Interviewer: The target is a DUF5063 domain-containing protein from an unclassified Bacteroidota: MDLEKKIESQGNIVKDFLLVANEYCMLIENITEYSKKELLEKAQKILSLIYIKASVLPIPGEENDLYVEKFVQEEDWQFIQNGLAAKLGSNESFFEVFTPDSLETDNTESIGLSEALTDVYQDMKDIVTLFQLGNEESLEGGLFDCKLNFERYWGPRLLAVLSVIHNIIYGTGNLEDEDNNSTDESIKNGKQNTDNWLINKRFDDYDN

The starting design is a 72-residue minibinder: MPRPRLSAREVRALVAEAEELLRRARSDADLDEVERLLDEIEREAGVSPDYGDFGGRYLKRYIARLKRARAA

Structure prediction before any mutation:
Amino acid sequence: MDLEKKIESQGNIVKDFLLVANEYCMLIENITEYSKKELLEKAQKILSLIYIKASVLPIPGEENDLYVEKFVQEEDWQFIQNGLAAKLGSNESFFEVFTPDSLETDNTESIGLSEALTDVYQDMKDIVTLFQLGNEESLEGGLFDCKLNFERYWGPRLLAVLSVIHNIIYGTGNLEDEDNNSTDESIKNGKQNTDNWLINKRFDDYDN
Amino acid sequence: MPRPRLSAREVRALVAEAEELLRRARSDADLDEVERLLDEIEREAGVSPDYGDFGGRYLKRYIARLKRARAA
């Protein structure tokens, strides 16, 4: 049973969110298939849809007391972040993230574009993988955690990413000139195949 | 999953307390103490970091990023 068919069996709100979350995971896992321009243009649309669909997910009504497995480990996070940083090249930039609590603290997070894209990937991959494992009772807990983390952590990061991507896409820079073929060959030769990742192997085990 | 010593609700409450301390942090020493508290919460909960994160990964990355910004 493929993932898209399992998603289509959900209620419309959850279905819509999981579909765009999966699209983001596929984009990030296959960055060698795109030029830098194509990657940024697709990310712009997919992240915008993720924000909309996450914003309409039901507000958690009561605390969920379930521990829910998280799948993206630190080495996975670092591998993804390294690949994105290399792909972005000179468009890797650092920016401030403002959260609901920013007015209550002197501390302001400074984050790289590749880091923010990877933070969002982490939560999207966790919820998509949890759903694919087929434990519907855990999905409710996973959605609770995902929505809470959206409100507190990855939602503000996503908004900051959209601002940065907008300025790259519509700015006066030479986006096409910076996406050199030699960079793509390096990425292809060293980082393209994600099928052997432990996290993706668990996905394949359930997809029989 | 191993049987946890703390419930998920208890872990979330402790992480929220750590986050409050983080909002008040003024020095690298303060940031180190919050990071230590987050590590202790994981140990006391009796679960691996793969289960009961509850925003702790985000807070640890935030701490690292604040330290990076102060070093620049």

What does the site look like?

Designer: It is largely acidic. The binder's N-terminal stretch gathers around target Tyr67, while its third helix presents arginines to target Glu74, Glu109, Glu115, Asp119 and Asp126. These structures, and every verdict on whether binding rises, falls or holds, are computed rather than measured.

Interviewer: We compare each candidate with the parent, the best design so far. Do S7D, Y51V and R65H together impair binding?

Designer: Yes, predicted binding is severely impaired. In the parent, Ser7 makes a backbone hydrogen bond to target Tyr67, Tyr51 rests against target Glu69, and Arg65 forms salt bridges with target Glu109, Glu115 and Asp119. Mostly neutral histidine probably replaces arginine poorly, but the candidate cannot be placed reliably, and no mutation can be blamed alone.

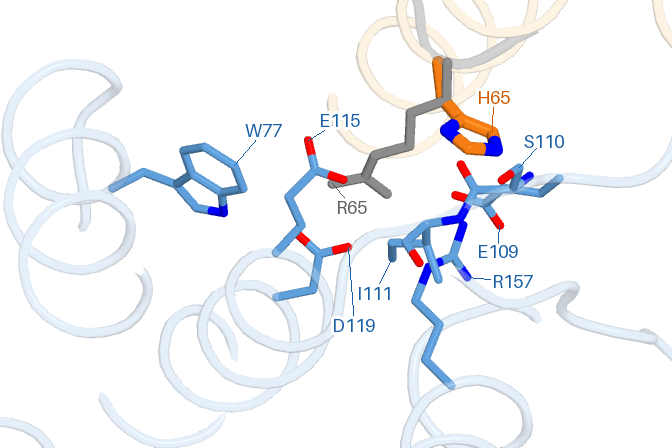
R65H is overlaid on the parent's pose, with the old side chain gray, the new one orange, and target residues including Glu109, Glu115 and Asp119 blue. In every panel, a dashed line is a polar contact in that particular model; some don't hold up in repeat predictions, and the text doesn't count them.

Interviewer: True or false: the R68E candidate and the parent bind about equally?

Designer: False; it is predicted to bind worse. Binder Arg68, in helix 3, touches target Phe94, hydrogen-bonds to the backbone of target Ser110 and pairs with target Glu115. Glutamate keeps none of this, plausibly because the acidic surface repels it.

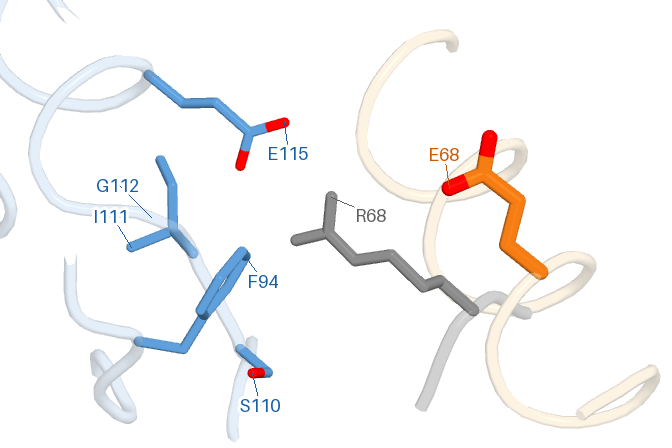
R68E is shown with target Phe94, Ser110 and Glu115.

Interviewer: Does E19D leave binding unchanged?

Designer: Yes, essentially unchanged in the prediction, so the parent stays. Either acid at this helix 1 position hydrogen-bonds to target Tyr153. Aspartate gives up packing against that ring but avoids target Asp101 and pairs with target Arg152, changes that may cancel out.

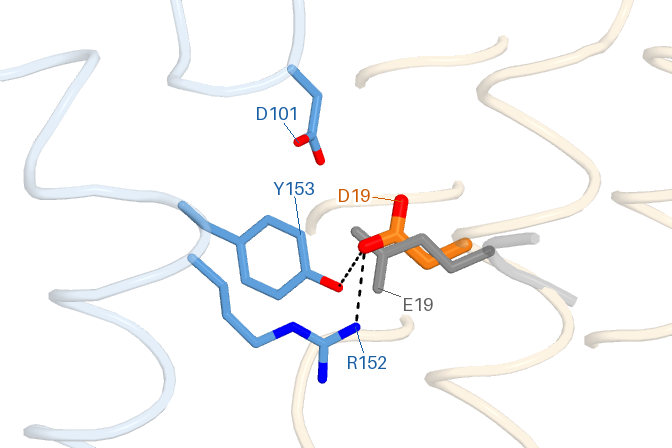
E19D is shown with target Asp101, Arg152 and Tyr153.

Interviewer: Explain briefly how R9K, F54Y and L59R together change binding.

Designer: They erode predicted binding, and the binder shifts. Its Lys9 loses the arginine's salt bridge to target Glu63, and its loop residue 54 leaves target Tyr67. In helix 3, Arg59 trades leucine's contact with target Tyr153 for target Pro100, close to the like charge of target Arg152. Any of these could contribute.

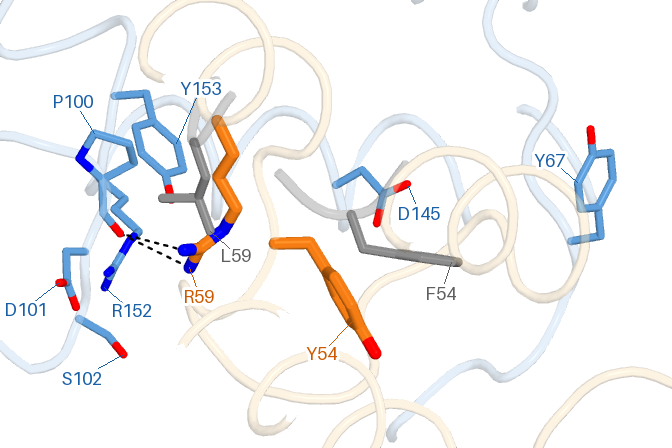
L59R and F54Y are shown with target Tyr67, Pro100, Arg152 and Tyr153.

Interviewer: Does A25T impair binding?

Designer: Yes, modelled binding is impaired. Binder Ala25, in the loop after helix 1, hydrogen-bonds through its backbone to target Asn107. Threonine loses that bond, perhaps because its branched side chain alters the loop's shape.

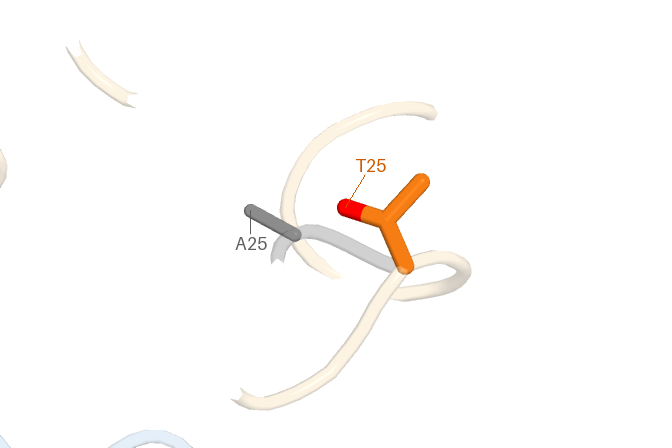
A25T is shown with the parent overlaid on the new pose and no target residue near enough to draw.

Interviewer: The Y62M candidate and the parent bind about equally. True or false?

Designer: False; it is predicted to bind better and becomes the parent. Tyr62, in binder helix 3, lies against target Glu109 and hydrogen-bonds to the backbone of target Asn107. Methionine drops the bond, keeps the packing and also reaches target Tyr153, while binder Tyr51 gains a hydrogen bond to target Glu69. A flexible, nonpolar chain may fit this space better than a rigid ring.

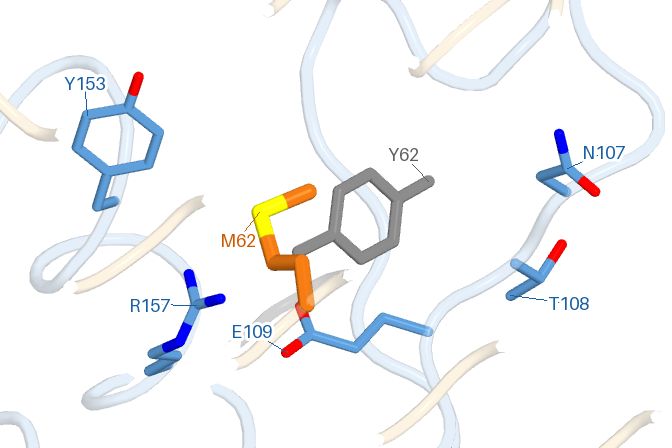
Y62M is shown with target Asn107, Glu109 and Tyr153.

Interviewer: On this new parent, does A25K leave binding unchanged?

Designer: No, computed binding drops sharply, and no dependable pose emerges. Since threonine also fares poorly, I infer that the loop's backbone bond to target Asn107 is best served by a small residue.

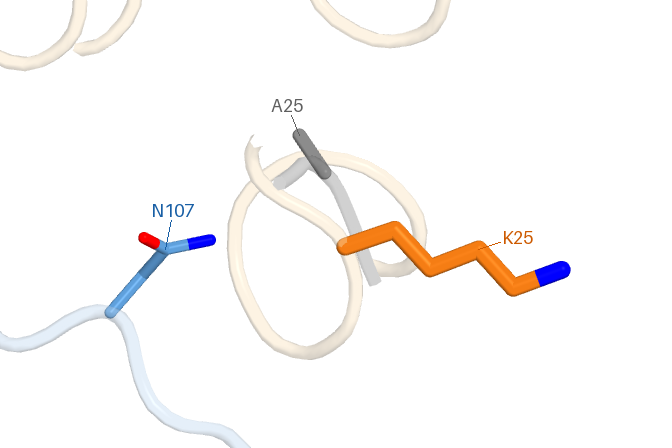
A25K is overlaid on the parent's pose beside target Asn107.

Interviewer: How do E19D, R57P and A64E change binding?

Designer: They greatly weaken predicted binding, leaving the pose uncertain. The parent's Glu19 engages target Arg152 and Tyr153, and its Ala64 has no stable contact. Its Arg57 pairs with target Asp126 and hydrogen-bonds to the backbone of target Val72. Proline cannot do that and may distort helix 3. E19D was tolerated on the earlier parent, which casts suspicion on the other mutations without separating them.

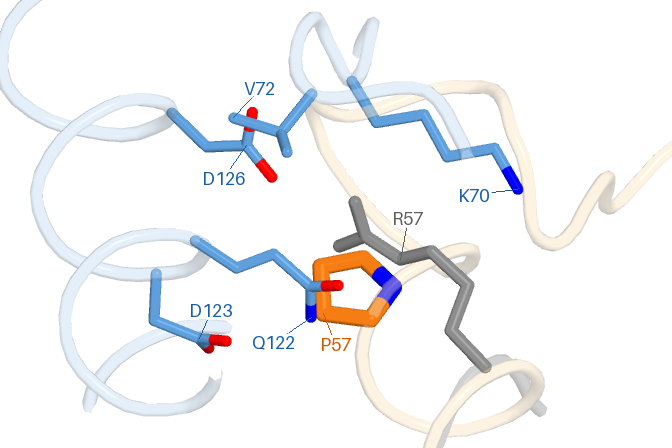
R57P is overlaid on the parent's pose near target Lys70, Val72, Gln122 and Asp126.

Interviewer: Does A45V impair binding?

Designer: Yes, binding is expected to suffer. Ala45, in binder helix 2, only grazes target Tyr67. Valine makes fuller contact, but bonds to target Arg152, Asn107 and Thr105 disappear elsewhere. The added bulk may nudge the binder out of alignment.

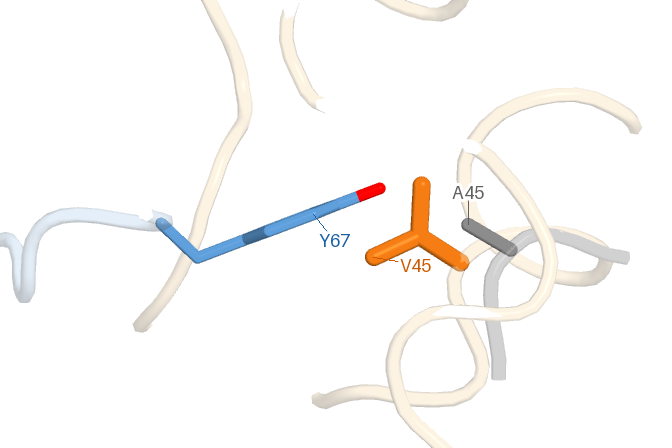
A45V is shown beside target Tyr67.

Interviewer: True or false: the R65Y candidate binds about as well as the parent?

Designer: False; it is predicted to bind far worse. The salt bridges to target Glu109, Glu115 and Asp119 vanish, and the binder adopts a different pose, with its Tyr65 against target Val14, Phe131 and Leu139. That suggests arginine helps anchor the original arrangement.

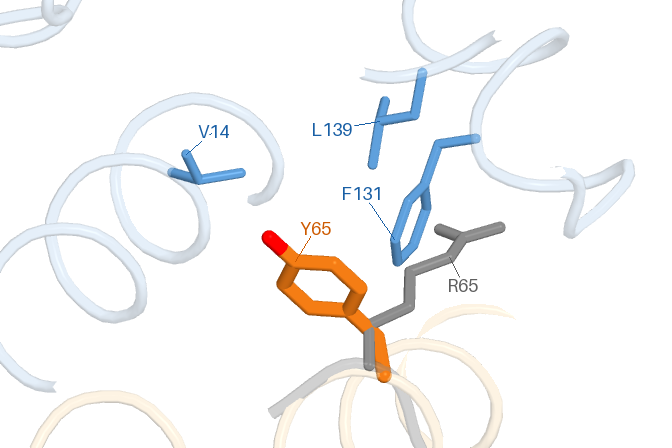
R65Y is shown near target Val14, Phe131 and Leu139, with the parent overlaid on the new pose.

Interviewer: Do R9F, L22H and R65K leave binding unchanged?

Designer: No, modelled binding falls steeply, with no trustworthy placement. Phenylalanine cannot reproduce binder Arg9's salt bridge to target Glu63, and histidine might disturb binder Leu22's backbone bond to target Asn107. Lysine keeps the charge at position 65 but lacks arginine's broad hydrogen-bonding group. Their individual effects remain unresolved.

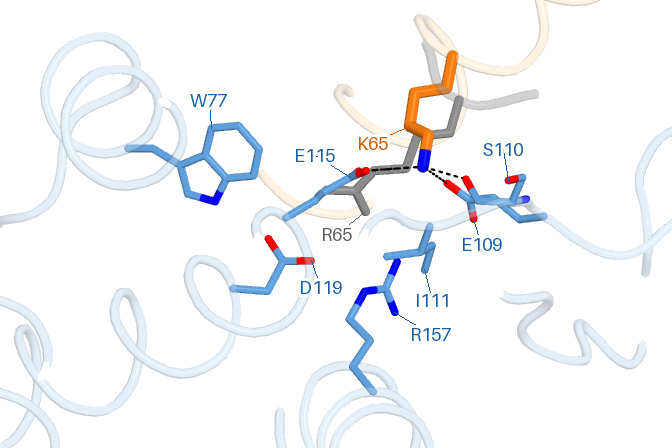
R65K is shown with target Glu109, Ile111, Glu115 and Asp119.

Interviewer: What do R12N, Y51S and R61W do to binding?

Designer: They cut predicted binding heavily. The parent's Arg12 pairs with target Glu63 and Asp145, its Tyr51 lies against target Val68 and Glu69, and its Arg61 pairs with target Glu74 beside Trp77. Removing positive charges and an aromatic contact is plausibly costly, though there is no reliable new pose to inspect.

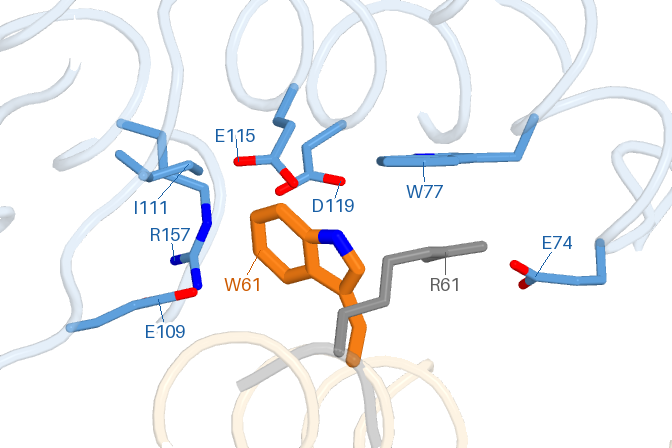
R61W is overlaid on the parent's pose near target Glu74 and Trp77.

Interviewer: Do R9Q, E19M and F54D impair binding?

Designer: Yes, computed binding is impaired. Binder Gln9 still touches target Glu63 but loses the salt bridge, and binder Met19 loses the bonds to target Arg152 and Tyr153. Binder Asp54 exchanges phenylalanine's contact with target Tyr67 for a salt bridge to target Lys70, yet sits near target Asp123, Asp126 and Asp145. Repulsion may offset that gain.

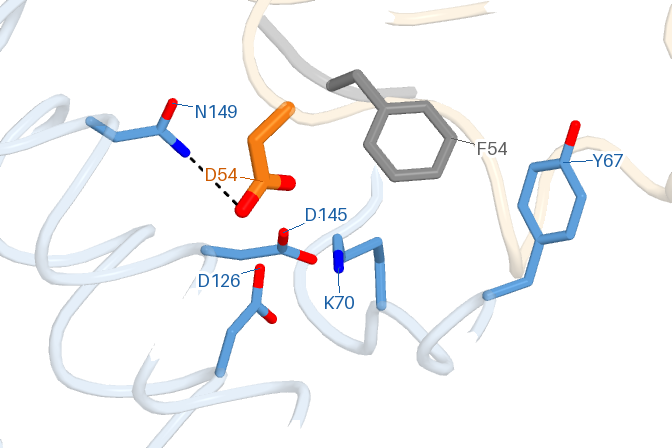
F54D is shown with target Tyr67, Lys70, Asp126 and Asp145.

Interviewer: The A8W candidate and the parent bind about equally. True or false?

Designer: False; the prediction is weaker binding. Ala8, at the start of binder helix 1, nestles against target Asp65 and Tyr67. Tryptophan adds target Leu66, but backbone hydrogen bonds from binder residues 6, 8 and 9 are lost. The large ring probably prevents a close approach.

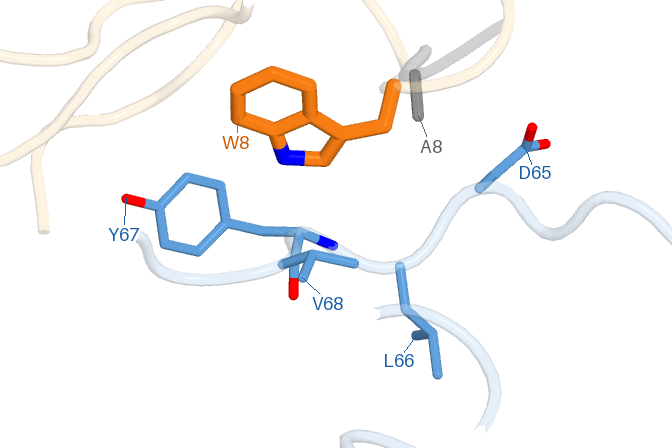
A8W is shown with target Asp65, Leu66 and Tyr67.

Interviewer: Does L59K leave binding unchanged?

Designer: No, predicted binding goes far down, and the pose is unresolved. Binder Leu59 offers a nonpolar surface to target Tyr153. Positive charge seems unwelcome here, perhaps because of nearby target Arg152, which also fits the candidate containing L59R.

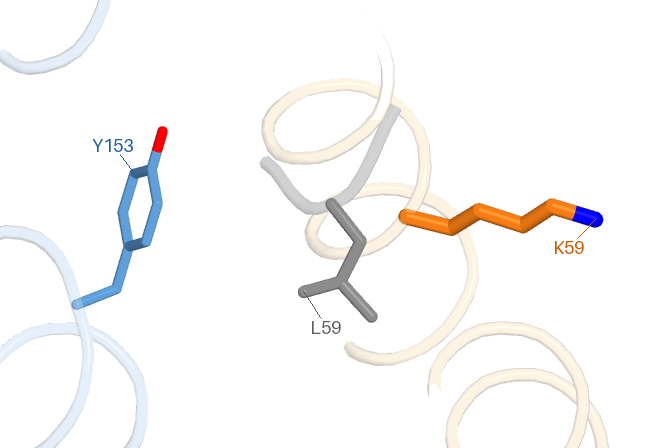
L59K is overlaid on the parent's pose beside target Tyr153.

Interviewer: Explain briefly how D30E, D53I and A69Q change binding.

Designer: They boost predicted binding, and all are kept. Where alanine has no lasting contact, Gln69 in binder helix 3 hydrogen-bonds to the backbone of target Thr108 and Ser110. Binder residue 30 has no steady partner either way, and residue 53 loses a glancing contact with target Lys70. Elsewhere, binder Arg23 gains a backbone bond to target Asp106, while binder Tyr51 loses its bond to target Glu69. The glutamine is a tempting explanation, but no candidate isolates it.

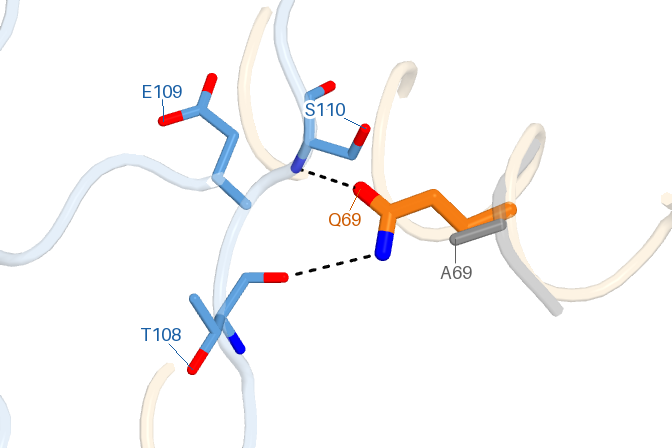
A69Q is shown with target Thr108, Glu109 and Ser110.

Interviewer: Which design comes out best overall?

Designer: The one carrying D30E, D53I, Y62M and A69Q: MPRPRLSAREVRALVAEAEELLRRARSDAELDEVERLLDEIEREAGVSPDYGIFGGRYLKRMIARLKRQRAA

It is predicted to bind far better than the start, with a confidently modelled interface.

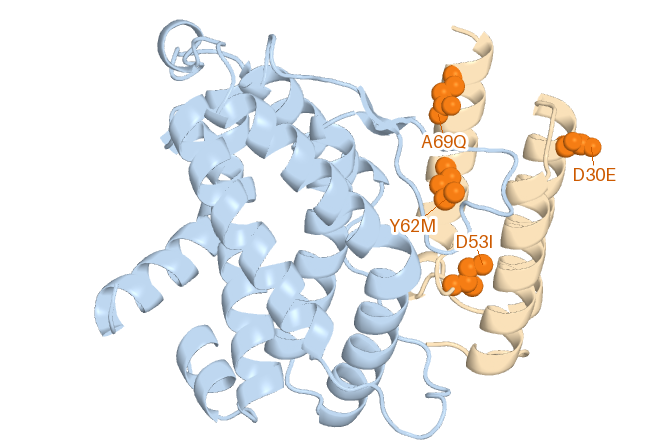
The final complex shows the target in pale blue and the binder in pale orange, with the D30E, D53I, Y62M and A69Q side chains as orange spheres.

Interviewer: So what does this target want from a binder?

Designer: The predictions favor arginines facing its acidic residues, most clearly at binder positions 65 and 68, with support from combined mutations at 9, 12, 57 and 61. They favor nonpolar leucine at 59 and methionine at 62, beside binder Tyr58, which is well connected but never varied. Either acid suits position 19, and glutamine at 69 may help by reaching the target's backbone.

They also favor keeping binder positions 8, 25 and 45 small. Avoid negative charge at 68, positive charge at 59, an aromatic replacement at 65, and extra bulk near target Tyr67 or Asn107 that costs backbone hydrogen bonds.